Biochemist: What surface of the target does the binder cover?

Structural biologist: Mainly a face of beta strands and their loops, plus an adjoining helical patch, on a PqqD family protein from Streptomyces. The binder is a nanobody. All structures and binding effects here are computational predictions, with no experimental measurement behind them.

Biochemist: I number each chain sequentially, without an antibody scheme.

The target is MTYRLADGVTVAETDGGTVILDLRTGAYRLLNESGAAVLRHLTEHGAQGDAPARAIAELSARHPEAADAIPGDVHLVVRALLEAKVVERS

The starting nanobody is QVQLQESGGGLVAAGGSLRLSCAASGNISRIIARGWYRQAPGKERELVASILSTGRPVYADSVKGRFTISRDNAKNTVYLAMASLKPEDTAVYYCAAPRENDVDGFFGPRSLPQYWGQGTQVTVSS

Co-folded model of the target and the binder:
């Protein structure tokens, strides 16, 4: 399963964290550091392997104390990003 | 809390230029971006350009290459320089700013701008 950033959506870092700006609606959303990592893996060009699995591996390495919960959390974030039309399957 | 005031609108011939200003006052420390929106008669309001708190600009496709958003932090003012104006750019232009929301979980809720100016009319004659 591959993913891409939806047309009209911009992702950028700000002083307050990582921001999604949806040009289609003019709406904003903030991402925390972990959410930004998930989105980065989903939209990374040329990367091999399953993007959710890459995000799980990165976040589990950075947060070994939370490793049991991370797969479920990543899958919830991927679902939420799809539902918000921030990303789409490609 | 935050007040936004636009200025610089007016009547201009097609092909002309105009610069809008948006002065901000109040507690602006939690503002993550300031943007320009426009609404033409009978149409929905649309995002034109936004400048993020880092200074990074973002533009709608319809204005790329013609409009430039910039800021002056000392004056708490954001500018929209409009060049190569077309009759289709005729609208009321609004300055608007979203407020930073607390993030619970991986990302926060969808947030339309909380703060809006009164608007300034731009009319481009053919």
């Amino acid at each position: 399963m591959t993913y891409r950033l939806a047309d009209g959506v911009t992702v950028a870092e700000t002083d307050g964290g990582t921001v999604i700006l949806d040009l289609r609606t003019g709406a904003y959303r903030l991402l925390n550091e972990s959410g930004a990592a998930v989105l980065r893996h989903l939209t990374e060009h040329g990367a091999q392997g399953d993007a959710p699995a890459r995000a799980i591996a990165e976040l589990s390495a950075r947060h070994p104390e939370a490793a049991d919960a991370i797969p479920g959390d990543v899958h919830l974030v991927v679902r939420a990003l799809l539902e918000a039309k921030v990303v789409e399957r490609s | 809390q935050v007040q936004l005031q636009e200025s610089g609108g007016g009547l201009v011939a097609a092909g002309g230029s105009l610069r809008l200003s948006c002065a901000a006052s109040g507690n602006i420390s939690r503002i993550i971006a300031r943007g320009w929106y426009r609404q033409a008669p009978g149409k929905e309001r649309e995002l034109v350009a936004s400048i993020l708190s880092t200074g990074r600009p973002v533009y709608a496709d319809s204005v790329k290459g013609r409009f430039t958003i910039s800021r002056d932090n000392a004056k708490n003012t954001v500018y929209l320089a409009m060049a190569s104006l077309k009759p289709e750019d005729t609208a009321v232009y609004y300055c608007a700013a979203p407020r930073e929301n607390d993030v619970d979980g991986f990302f926060g809720p969808r947030s339309l701008p909380q703060y809006w100016g009164q608007g300034t009319q731009v009319t481009v004659s053919s």

Each round alters the incumbent, the best design so far. What happens with A33E, L52F and T54S?

Structural biologist: Predicted affinity decreases. Binder Ala33 in CDR1 originally rests against target Tyr28, while Leu52 and Thr54 in CDR2 touch target Thr14. The variant has no reliable pose. A charge beside the tyrosine ring could be costly, but the three changes cannot be separated.

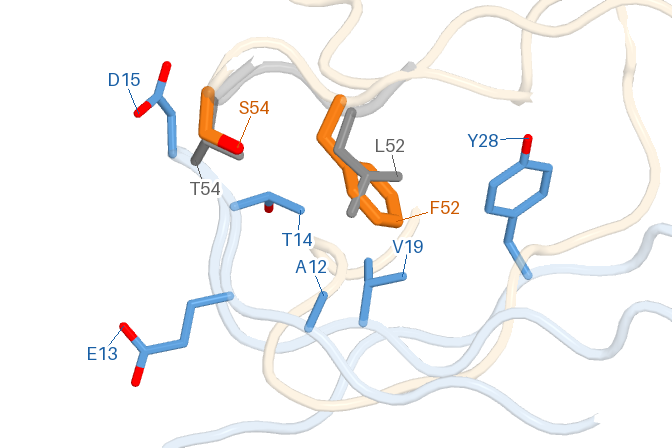
T54S and L52F on the earlier pose near target Ala12, Thr14 and Val19, with old side chains gray, new ones orange and target residues blue. Each close-up shows one of several predicted models, with close polar atoms joined by dashes; the discussion ignores those that don't recur across predictions.

Biochemist: How about I32H with S111Y?

Structural biologist: That pair is expected to hurt. In the incumbent, CDR1 Ile32 meets target Leu30, and CDR3 Ser111 makes a backbone hydrogen bond with target Tyr28. Either new ring might fit badly, but the variant's placement is too uncertain to tell.

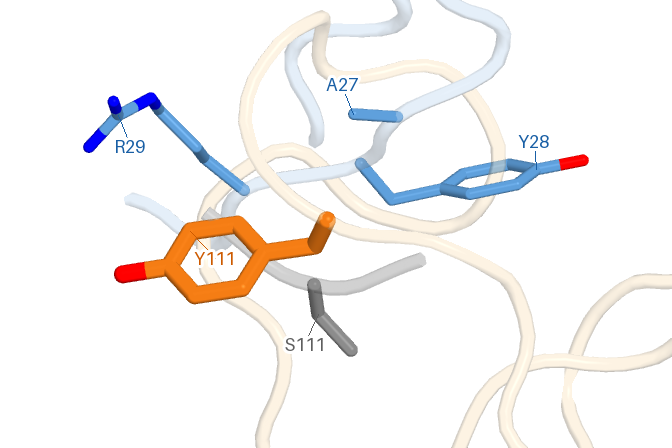
S111Y on the earlier pose, beside target Ala27, Tyr28 and Arg29.

Biochemist: And L112D, in CDR3?

Structural biologist: It is predicted to impair binding. Binder Leu112 lies against target Ala27, and no dependable pose emerges with aspartate. A carboxylate is probably a poor partner for alanine's methyl group.

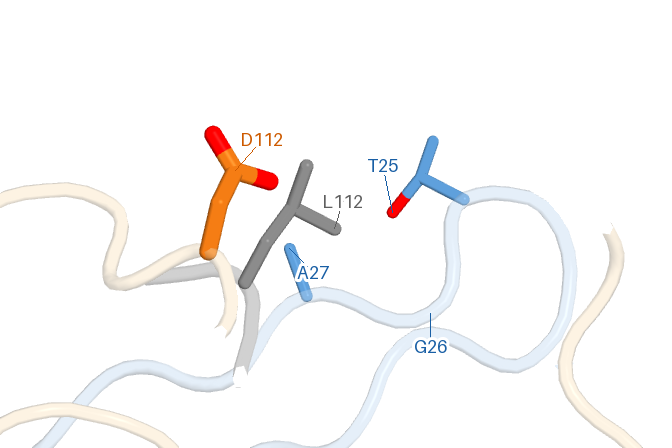
L112D near target Thr25, Gly26 and Ala27.

Biochemist: What does I32F do?

Structural biologist: It is inferior by the score. The binder's isoleucine fits against target Leu30, whereas the phenylalanine variant cannot be placed with confidence. Both are hydrophobic, so I suspect shape matters, which would also fit the histidine result.

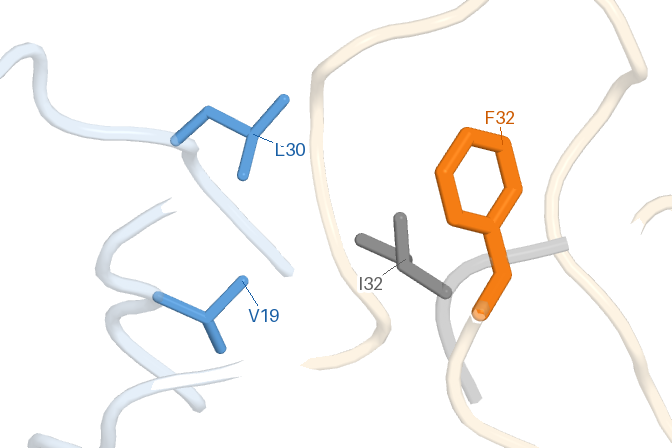
I32F on the earlier pose, with target Val19 and Leu30.

Biochemist: Suppose I32F comes with S111Q?

Structural biologist: Predicted affinity again falls below the incumbent's. Without a trustworthy pose, I cannot say what becomes of the contacts with target Leu30 and Tyr28. Since I32F is unfavorable alone, this says little about glutamine.

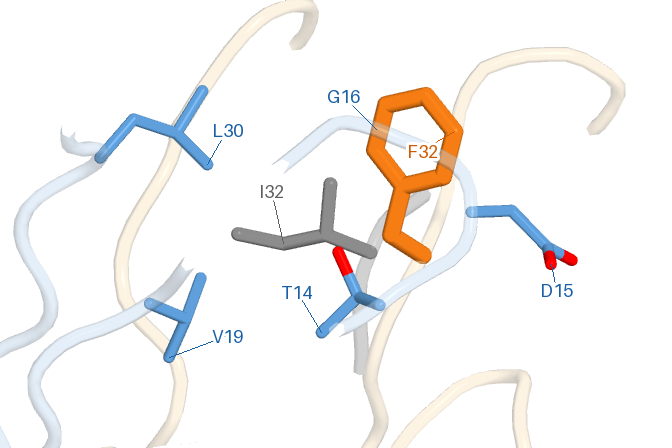
I32F on the earlier pose, among target Thr14, Gly16, Val19 and Leu30.

Biochemist: What about P98I, in CDR3?

Structural biologist: This change is predicted to improve binding, and it is carried forward. Proline and isoleucine both lean on target Tyr28, so the contacts alone don't explain the gain. The larger branched side chain may cover the ring better, or removing proline may relax the loop.

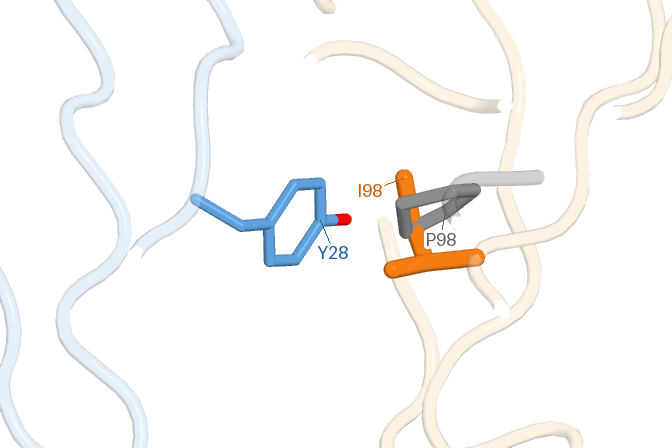
P98I beside target Tyr28.

Biochemist: Take S50P, F106I and L112D together.

Structural biologist: They are expected to hurt. CDR2 Ser50 donates or accepts a hydrogen bond with target Tyr28; proline loses it and touches target Leu21. At CDR3 position 106, isoleucine keeps the backbone bond to target Asn32 but gives up phenylalanine's contacts with target Val38, Leu59 and Asp73. Binder Asp112 only grazes target Ala27 and Tyr28. Any of these could contribute.

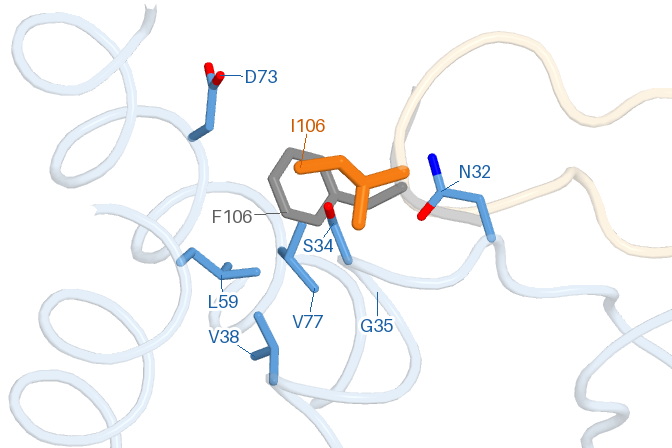
F106I among target Asn32, Ser34, Gly35, Val38, Asp73 and Val77.

Biochemist: How do A33T, F106G and P109A fare?

Structural biologist: Predicted affinity decreases sharply. Binder Ala33 sits on target Tyr28, Phe106 covers the helical patch, and CDR3 Pro109 brushes target Tyr28 and Arg29. No credible pose remains. Glycine removes a whole ring and loosens the loop, making it a plausible cause, though an unproven one.

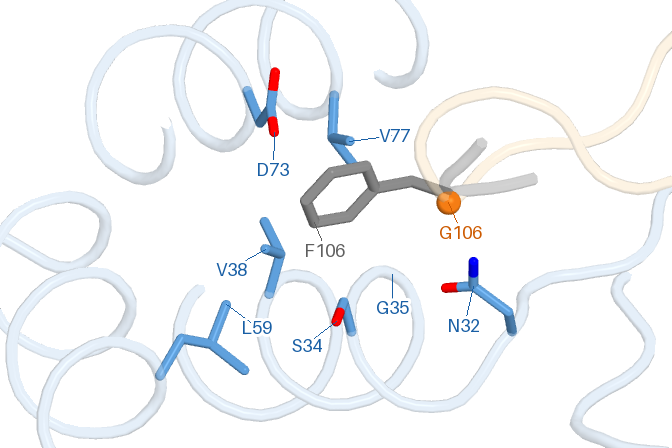
F106G with target Ser34, Gly35, Val38, Leu59, Asp73 and Val77.

Biochemist: What comes of R34T, L52F and E100P?

Structural biologist: The combination is superior by the score and becomes the incumbent. Where binder Leu52 touched target Thr14, phenylalanine spreads across target Thr10, Ala12, Val19 and Leu21, a largely nonpolar surface suited to a flat ring. Binder position 34 in CDR1 has no steady contact either way, and position 100 in CDR3 still just skims target Gly16 and Leu30. Binder Phe107 also gains contacts, while Val58 leaves target Leu21. Phe52 is the likeliest contributor, though it isn't isolated, and it was unfavorable in company with A33E and T54S.

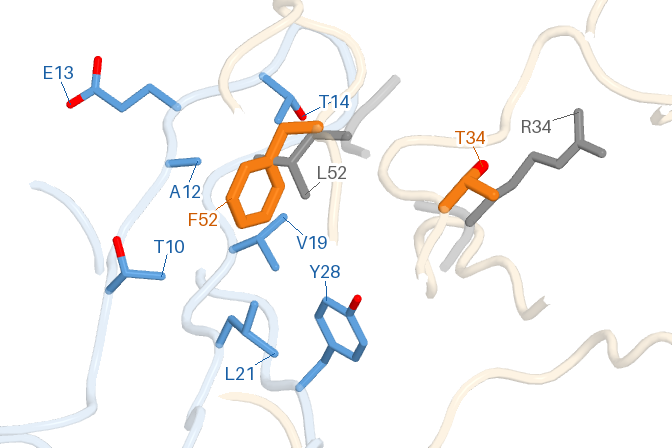
L52F and R34T, with target Thr10, Ala12, Val19 and Leu21.

Biochemist: And A33L, S53G and F106Y?

Structural biologist: That set is predicted to impair binding. Leucine at binder position 33 contacts target Leu21 instead of Tyr28. Glycine at CDR2 position 53 drops serine's faint contact with target Thr14 and Asp15, and binder Thr54 also leaves Thr14. Binder Tyr106 keeps phenylalanine's partners, so the contacts point more toward the other two changes.

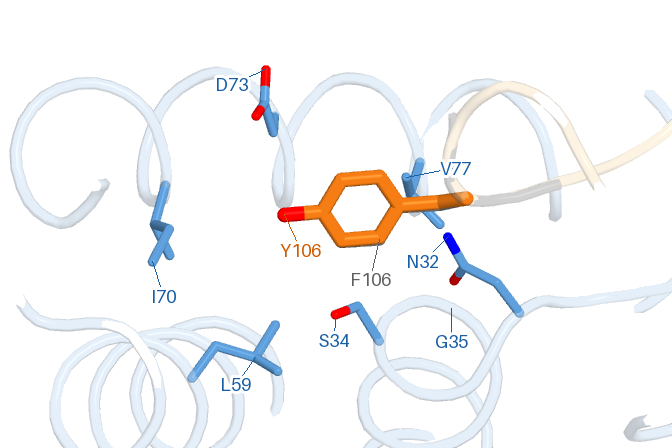
F106Y near target Asn32, Ser34, Gly35, Asp73 and Val77.

Biochemist: What is the effect of V58Y, in CDR2?

Structural biologist: It is expected to hurt badly. Tyrosine keeps valine's contact with target Thr10 and adds Leu21. However, binder Arg56 loses its hydrogen bonds to target Thr10 and the Val11 backbone, and binder Thr54 leaves target Thr14. The bulky ring seems to displace its neighbors, costing more than it adds.

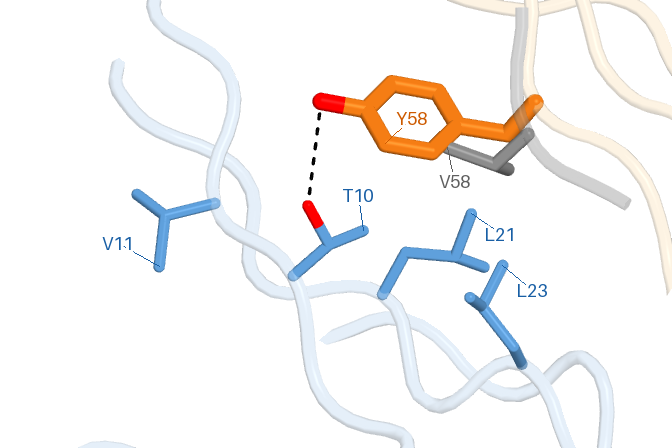
V58Y beside target Thr10, Val11, Leu21 and Leu23.

Biochemist: What about P109E and P113Y, both in CDR3?

Structural biologist: Predicted affinity increases, and both changes are kept. Binder Pro109 hardly engages the target, but glutamate forms a salt bridge with target Arg29. Binder Pro113 touched target Tyr28, while its replacement has no steady partner. The pose also shifts: binder Gly105 and Phe106 lose their hydrogen bonds to target Asn32, and Ile32 and Pro100 contact target Leu30 as Val103 leaves it. The charge pair is an attractive explanation, but removing two prolines may matter by letting the loop rearrange.

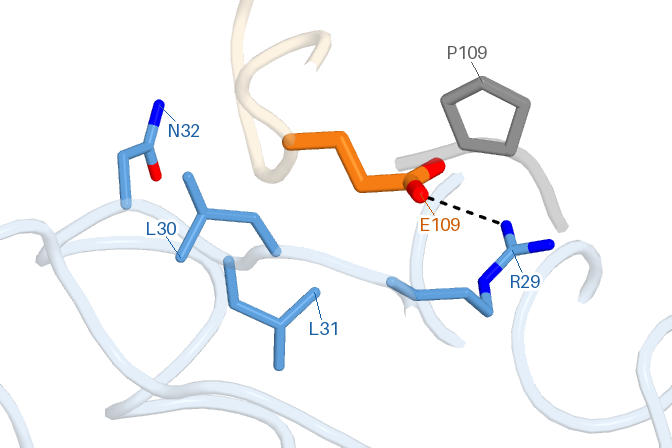
P109E with the old binder laid onto the new pose, near target Arg29, Leu30, Leu31 and Asn32.

Biochemist: How does S50M do?

Structural biologist: It is far inferior by the score. Methionine trades serine's hydrogen bond to target Tyr28 for contact with target Leu21, as proline did. Binder Ala33 also loses target Tyr28, and Phe52 loses target Thr10. Binder Gln114 picks up a hydrogen bond to that tyrosine, apparently without compensating. Position 50 seems to need a small polar side chain.

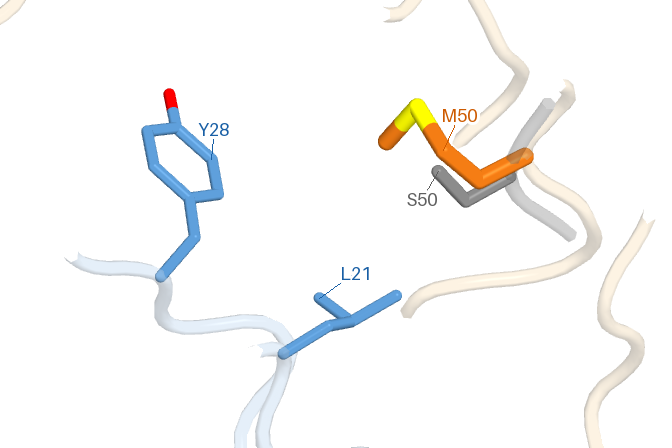
S50M with target Leu21 and Tyr28.

Biochemist: And F52L with T54S?

Structural biologist: Together they are predicted to impair binding. Binder Phe52 spans target Thr10, Ala12, Val19 and Leu21, whereas leucine barely reaches Ala12. Position 54 is marginal with either residue, near target Glu13. A few contacts appear elsewhere, but losing the ring's coverage is the more likely cause.

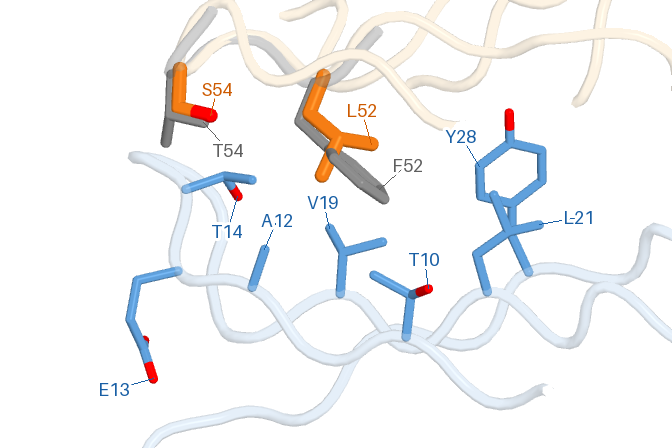
F52L and T54S near target Thr10, Ala12, Glu13, Val19 and Leu21.

Biochemist: What does F106H do?

Structural biologist: Predicted affinity is essentially unchanged, and the incumbent stays. Since the pose shifted, binder Phe106 only brushes target Asn32, and histidine makes no lasting contact. A position's importance evidently depends on how the loop sits.

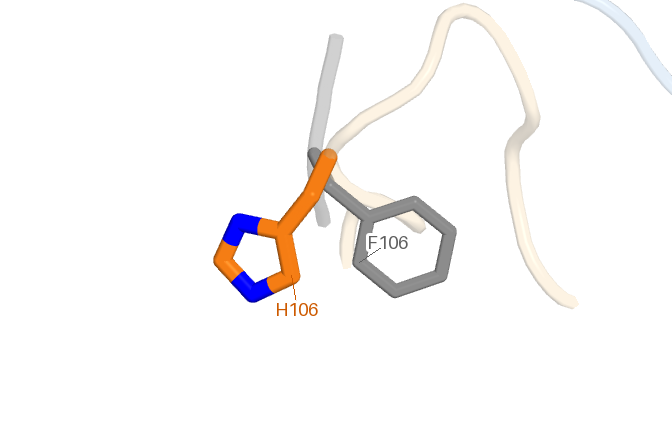
F106H, with no target residue close enough to be drawn.

Biochemist: How about F52V, T54H and R110F?

Structural biologist: Predicted affinity decreases. Valine at binder position 52 keeps target Ala12 and Val19 but loses Thr10 and Leu21. Binder His54 is peripheral, as threonine was. At CDR3 position 110, phenylalanine retains the backbone bond with target Leu30 and adds contact with Leu31, but loses arginine's hydrogen bond to the target Gly16 backbone. Binder Arg56 also lets go of target Val11. The blame cannot be assigned to one change.

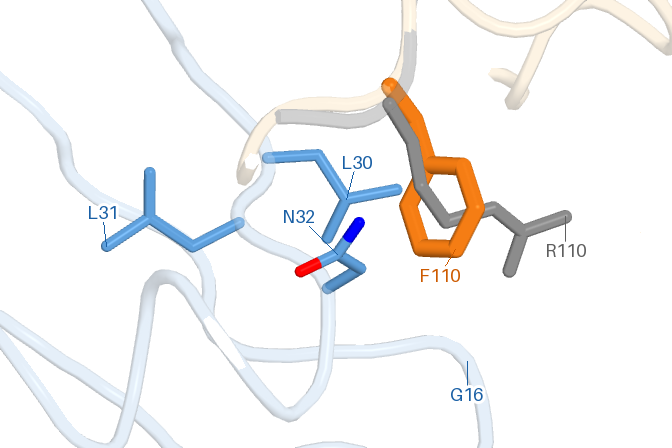
R110F among target Gly16, Leu30, Leu31 and Asn32.

Biochemist: Which design is best overall?

Structural biologist: The one carrying R34T, L52F, P98I, E100P, P109E and P113Y. It is far superior to the start by the score, and its predicted interface is confident.

Its sequence is QVQLQESGGGLVAAGGSLRLSCAASGNISRIIATGWYRQAPGKERELVASIFSTGRPVYADSVKGRFTISRDNAKNTVYLAMASLKPEDTAVYYCAAIRPNDVDGFFGERSLYQYWGQGTQVTVSS

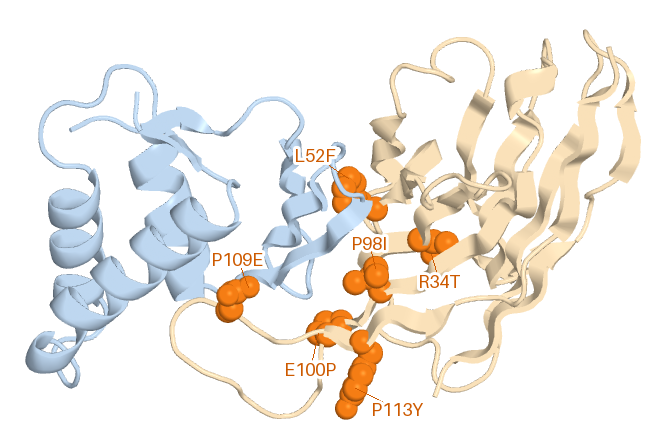
The final complex, with the target pale blue, the binder pale orange and side chains that differ from the start as orange spheres.

Biochemist: So what does this target want from a binder?

Structural biologist: The predictions favor nonpolar coverage of the strands, edged by hydrogen bonds. That means an aromatic ring at binder position 52 over target Ala12, Val19 and Leu21, and isoleucine at 32 against target Leu30. Target Tyr28 is best served by small Ala33, polar Ser50 and hydrophobic Ile98 and Leu112. Compact Val58 appears to leave Arg56 free to bond with target Thr10 and Val11, while framework Tyr37 and Leu47, never varied, meet the target around Gly26.

In CDR3, the favored design pairs Glu109 with target Arg29, bonds the backbones of Gly108 and Arg110 to target Asn32 and Leu30, and sets Phe107 on the helical patch. The predictions argue against rings at binder positions 32 and 58, nonpolar replacements at 50 and aspartate at 112. Enlarging 33 or shrinking 52 also looks unfavorable, though that evidence comes only from combined changes.